Mutating a nanobody against a bacterial CHC2-type zinc finger protein

The target was a bacterial zinc finger CHC2-type domain-containing protein, possibly just one domain of it.

Target sequence: MARIPEQEIERLKAEVSLQRLVEAKGVTLARQGKDWLGCCPFHADRTPSLVVSPGKNLWYCLGACATGGTVIDWVMKAERVSFRHAVELLRNDAPLTGPVVRQATVPKLAAPVGAGQSDHRRRGRR

Starting nanobody, with residues numbered sequentially along the chain: QVQLQESGGGLVQAGGSLRLSCATSTHISDDDIMAWFRQAPGKEREFVAVLIVSSDITDYANSVKNRFTISRDNAKNTVYLQMNSLKPEDTAVYYCAADKWSGAHLSEEDAANWGQGTQVTVSS

All structures and binding effects described here were computed, and none was measured.

Trial 1. The combination p.Ile52Asn + p.Asp99Tyr + p.Trp101Leu ranked lower than the starting design, which remained the incumbent. In the nanobody, Ile52 of CDR2 had rested on target Leu62, and Asp99 of CDR3 had hydrogen-bonded to target Tyr60. Trp101, also in CDR3, had lain against the target's Val51, Ser53, Lys56, Leu58, Trp59 and Tyr60. The mutant could not be placed reliably. Losing nonpolar surface at 52 and 101 was a plausible cause, but the mutations could not be judged separately.

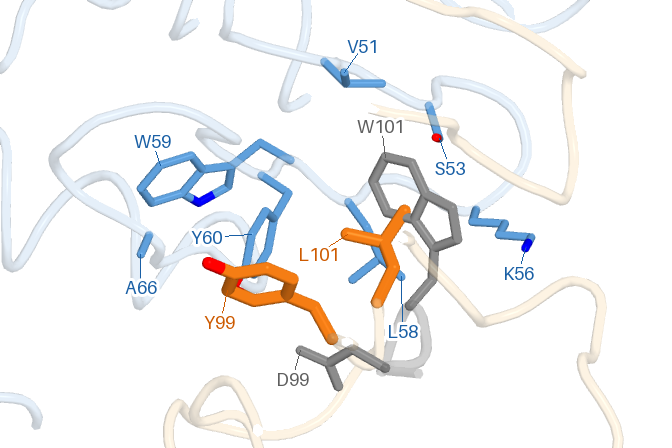
The sites of p.Trp101Leu and p.Asp99Tyr near target Val51, Leu58, Trp59 and Tyr60, with old side chains in gray, new ones in orange and target residues in blue. Only one of the repeated predictions is pictured each time, with dashes for its possible hydrogen bonds; some don't hold up in repeat predictions, and the text doesn't count them.

Trial 2. With p.Asp31Asn, the nanobody was expected to be a weaker binder. Asp31 in CDR1 had only grazed target Lys56, yet the neutral amide left the model without a dependable pose. Attraction between the carboxylate and the lysine may have mattered, although so slight a contact did not itself explain the result.

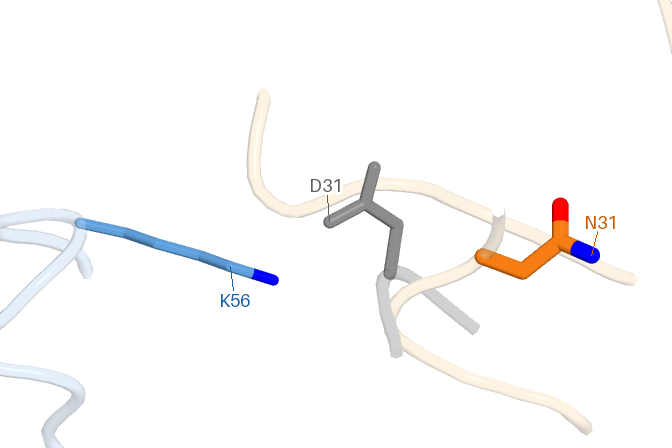
The p.Asp31Asn site beside target Lys56.

Trial 3. On its own, p.Trp101Val ranked below the incumbent. No convincing complex emerged. A short, branched valine presumably could not cover the surface that the indole had spanned, from target Val51 across to Leu58 and Tyr60.

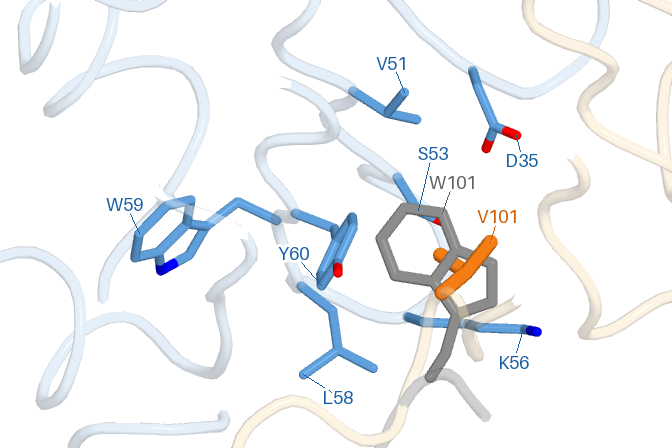
The p.Trp101Val site with target Val51, Ser53, Lys56, Leu58, Trp59 and Tyr60.

Trial 4. The CDR3 mutation p.Ser107Asn left the ranking essentially unchanged and was not kept. Neither side chain touched the target consistently. The pose shifted, bringing nanobody Ala104 onto target Tyr60, while nanobody Gly103 lost its backbone hydrogen bond to target Lys13.

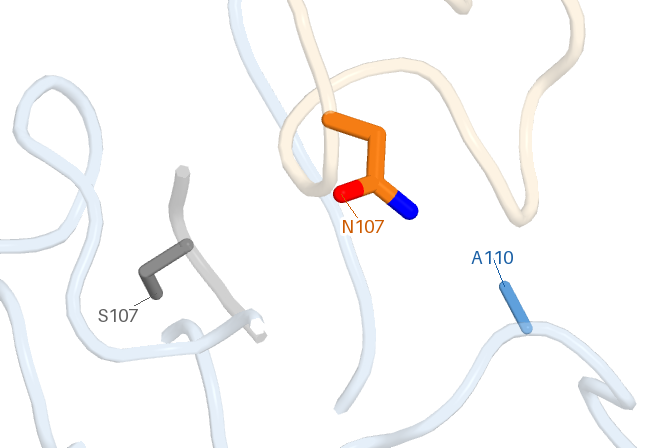
The p.Ser107Asn site near target Ala110, with the old binder superposed on the new pose.

Trial 5. The p.Asp59Tyr variant was expected to be a much stronger binder and became the incumbent. Asp59 in CDR2 had made only glancing contact with target Pro48, Ser49 and Leu62. The tyrosine packed against target Thr47, Ser49, Leu62 and Gly63 and hydrogen-bonded to target Asp45. The ring probably filled a surface that the short carboxylate had left uncovered, and the mutation also removed a negative charge from an acidic residue's neighborhood. As the pose adjusted, framework Phe47 of the nanobody came away from target Gly63.

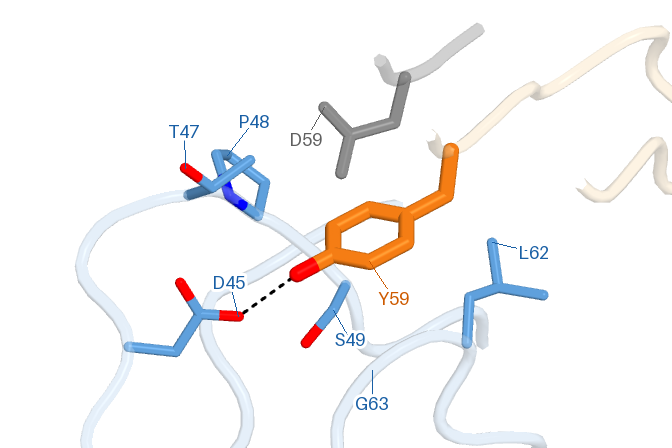
The p.Asp59Tyr site with target Asp45, Thr47, Pro48, Ser49, Leu62 and Gly63.

Trial 6. Together, p.Asp99Gly + p.Ser102Thr + p.Ala104Ser ranked about level with the incumbent, which stayed. These CDR3 positions had been marginal: Asp99 now only brushed target Tyr60, Ser102 brushed Leu58 and Gly69, and Ala104 brushed Gly68 and Asp73. The mutant took a different pose, in which the new residues lightly touched a partly different set, including target Val106, Lys108 and Ala110. Weak contacts had apparently been traded for other weak contacts.

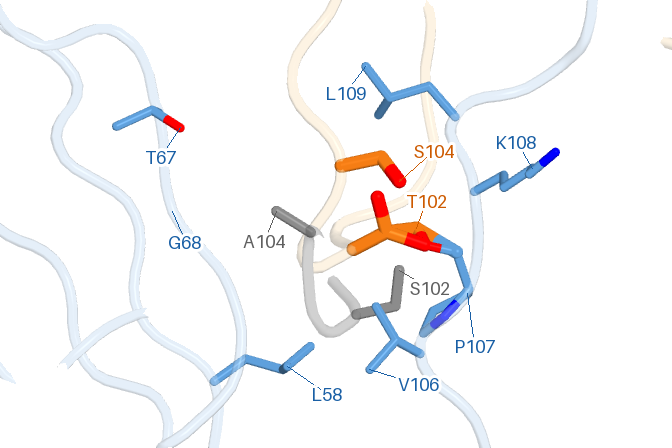
The sites of p.Ser102Thr and p.Ala104Ser with target Leu58, Thr67, Gly68 and Val106 through Leu109.

Trial 7. Introducing p.Ile57Val gave a design that ranked far lower. Ile57 in CDR2 had packed against target Gln32, Leu37 and Val51, and with valine there was no trustworthy pose. The penalty was large for the loss of a single carbon, suggesting that this side chain needed its full reach.

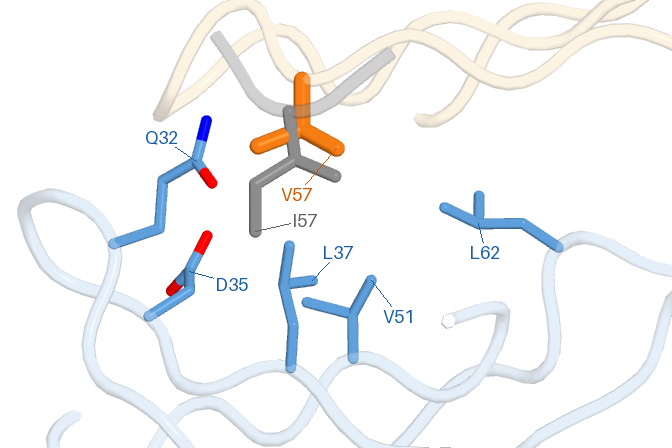
The p.Ile57Val site with target Gln32, Asp35, Leu37, Val51 and Leu62.

Trial 8. A weaker binder was expected from p.Ser55Asp. The CDR2 serine had sat against target Asp35 and hydrogen-bonded to it. Aspartate packed on target Lys34 and formed a salt bridge with it, but also put a negative charge close to Asp35. In the shifted pose, nanobody Ile57 lost target Val51, and nanobody Tyr59 lost target Thr47 and Gly63. Repulsion and loosened packing seem to have outweighed the new ion pair.

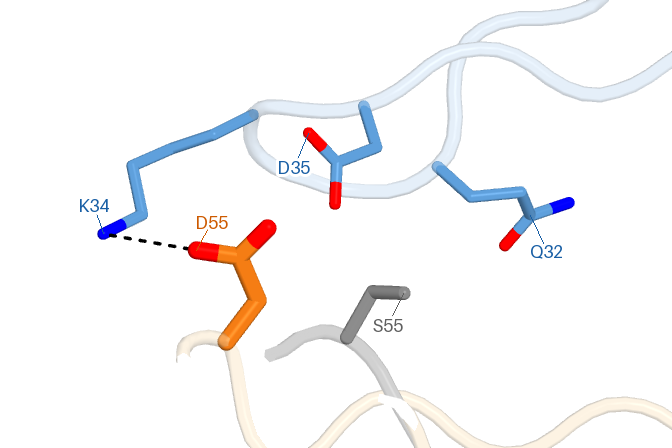
The p.Ser55Asp site with target Gln32, Lys34 and Asp35.

Trial 9. The ranking hardly moved with p.Ser102Leu, so the incumbent stood. Leucine turned a faint CDR3 contact with target Leu58 into real packing. The pose also moved, so that nanobody His105 reached target Thr67 while nanobody Ile33 left target Tyr60. These gains and losses may have cancelled.

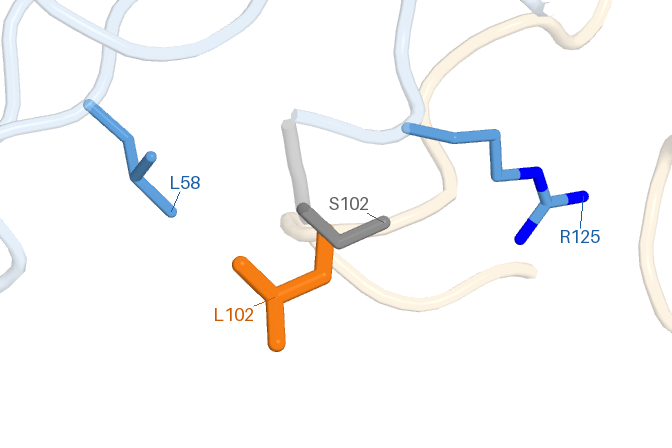
The p.Ser102Leu site with target Leu58 and Arg125.

Trial 10. The p.Ile52Leu design ranked higher and took over as incumbent, retaining Tyr59. Where isoleucine had packed on target Leu62, leucine reached target Val51 as well. With the accompanying shift in pose, nanobody Asp31 formed a salt bridge with target Lys56, and nanobody Ser55 hydrogen-bonded to the backbone of target Gln32. Since the two side chains are isomers, the benefit probably came from shape, with the more distant branch point fitting this nonpolar patch better.

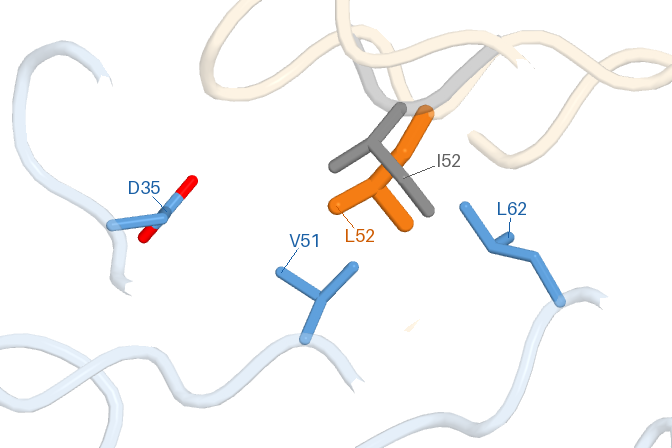
The p.Ile52Leu site with target Asp35, Val51 and Leu62.

Trial 11. Adding p.Asp99Gln + p.His105Gln + p.Glu108Trp in CDR3 was expected to yield a stronger binder, and all three were carried forward. Position 99 skimmed target Tyr60 both before and after. His105 had packed on target Phe83, whereas Gln105 had no lasting partner. Glu108 had scarcely met target Arg122, but Trp108 hydrogen-bonded to target Tyr60. The pose shifted as well: nanobody Leu106 settled on Tyr60 and made a backbone hydrogen bond to target Thr67, and nanobody Asp30 made one to target Lys56. Better seating of CDR3 around Tyr60 was a reasonable explanation, though no single mutation could be credited.

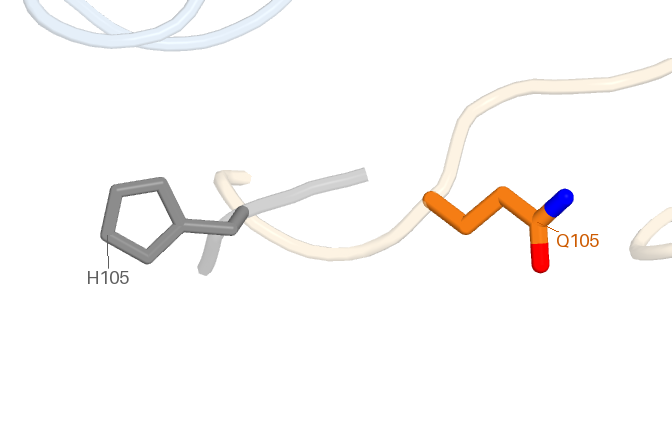
The p.His105Gln site, with the old binder superposed on the new pose and no target residue near enough to draw.

Trial 12. With p.Tyr59Trp, the design ranked much like the incumbent, and tyrosine was retained. In a shifted pose, the indole kept the packing on target Thr47, Ser49, Leu62 and Gly63 and added Pro48, but the hydrogen bond to target Asp45 disappeared. Either the extra surface compensated for that bond, or aromatic packing was what mainly mattered here.

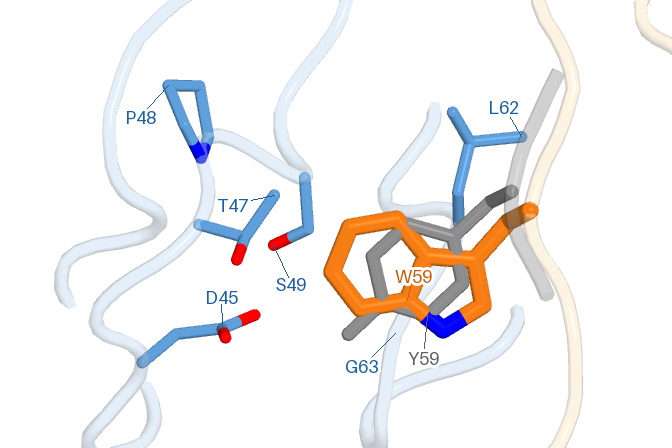
The p.Tyr59Trp site with target Asp45, Thr47, Pro48, Ser49, Leu62 and Gly63.

Trial 13. The aromatic exchange p.Trp101Phe ranked lower. Phenylalanine preserved most of the packing, but it no longer reached target Val51 and, lacking the indole NH, lost the hydrogen bond to the backbone of target Trp59. Nanobody Asp30 and Leu106 also lost their backbone hydrogen bonds to target Lys56 and Thr67, respectively, although nanobody Ile57 regained target Leu37. Taken with the valine result, this suggested that the site favored tryptophan's size and perhaps its hydrogen-bond donor.

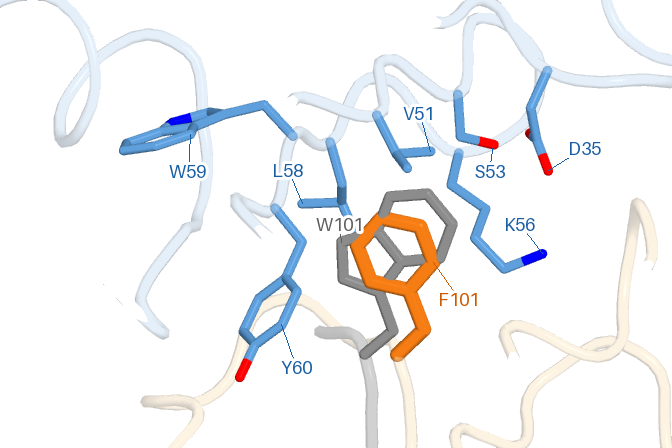
The p.Trp101Phe site with target Val51, Ser53, Lys56, Leu58, Trp59 and Tyr60.

Trial 14. No clear change in predicted binding followed p.Ile57Met, and it was not adopted. Methionine kept isoleucine's contacts with target Gln32 and Val51 and extended to Asp35 and Leu37. Elsewhere, nanobody Gln105 came to rest on target Tyr60 and Gly68, while nanobody Leu106 left Tyr60. Hydrogen bonds from the Asp30 backbone to target Lys56 and from nanobody Ser55 to the target Lys34 backbone were also lost. Position 57 thus appeared to tolerate extra length much better than shortening.

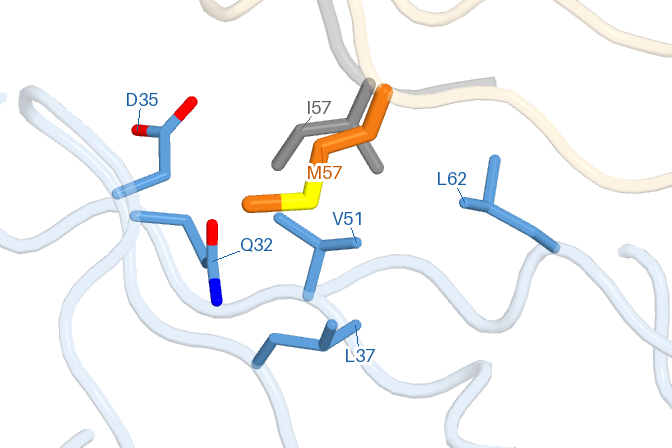
The p.Ile57Met site with target Gln32, Asp35, Leu37, Val51 and Leu62.

Trial 15. The set p.Asp31Phe + p.Ile57Thr + p.Ser102Gly was expected to be a far weaker binder and was dropped. It removed the carboxylate paired with target Lys56, put a short polar residue where Ile57 had met target Gln32 and Val51, and deleted a side chain that had only grazed target Leu58 and Gly69. No reliable pose was found. The earlier single mutations cast suspicion on positions 31 and 57, but this trial could not apportion the loss.

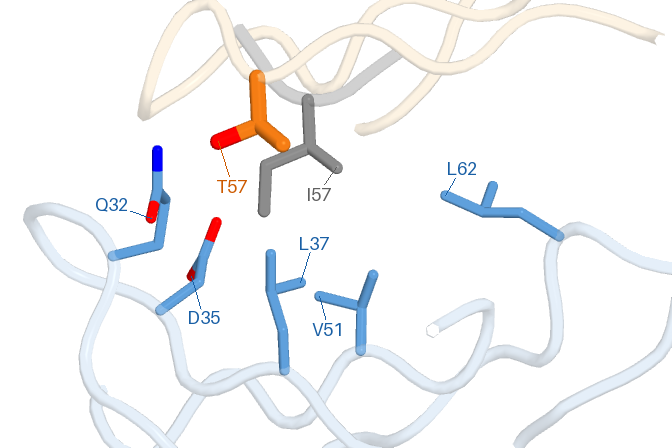
The p.Ile57Thr site with target Gln32, Asp35, Leu37, Val51 and Leu62.

The best design overall came from trial 11 and carried p.Ile52Leu + p.Asp59Tyr + p.Asp99Gln + p.His105Gln + p.Glu108Trp. It ranked far higher than the starting nanobody, and its interface was predicted with confidence.

Final sequence: QVQLQESGGGLVQAGGSLRLSCATSTHISDDDIMAWFRQAPGKEREFVAVLLVSSDITYYANSVKNRFTISRDNAKNTVYLQMNSLKPEDTAVYYCAAQKWSGAQLSWEDAANWGQGTQVTVSS

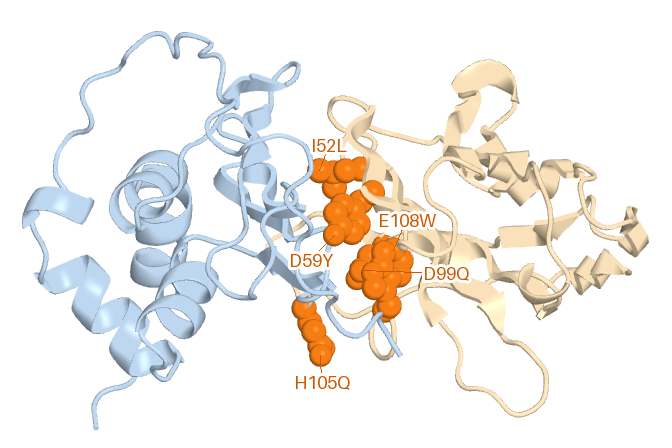
The whole final complex, with the target in pale blue, the binder in pale orange and side chains that differ from the start as orange spheres.

The predictions favored a binder that covered the target's strands and adjoining loops with large aromatic and aliphatic side chains. Nanobody position 101 called for tryptophan, spread across target Val51, Leu58 and Tyr60 and bonded to the Trp59 backbone. Position 59 did well with tyrosine or tryptophan against target Thr47, Ser49, Leu62 and Gly63. Between them, the target's Val51 region suited leucine at nanobody position 52 and isoleucine or methionine at 57. Nanobody Leu106 and Trp108 engaged target Tyr60, although their separate contributions were untested.

Around this core, the models favored complementary polar groups: nanobody Asp30 and Asp31 opposite target Lys34 and Lys56, and neutral Ser54 and Ser55 bonded to target Asp35. They disfavored shrinking position 57 or 101, removing the charge at 31, and placing an acid at 55 beside target Asp35. The substitutions tried singly at 102 and 107 offered no clear predicted gain.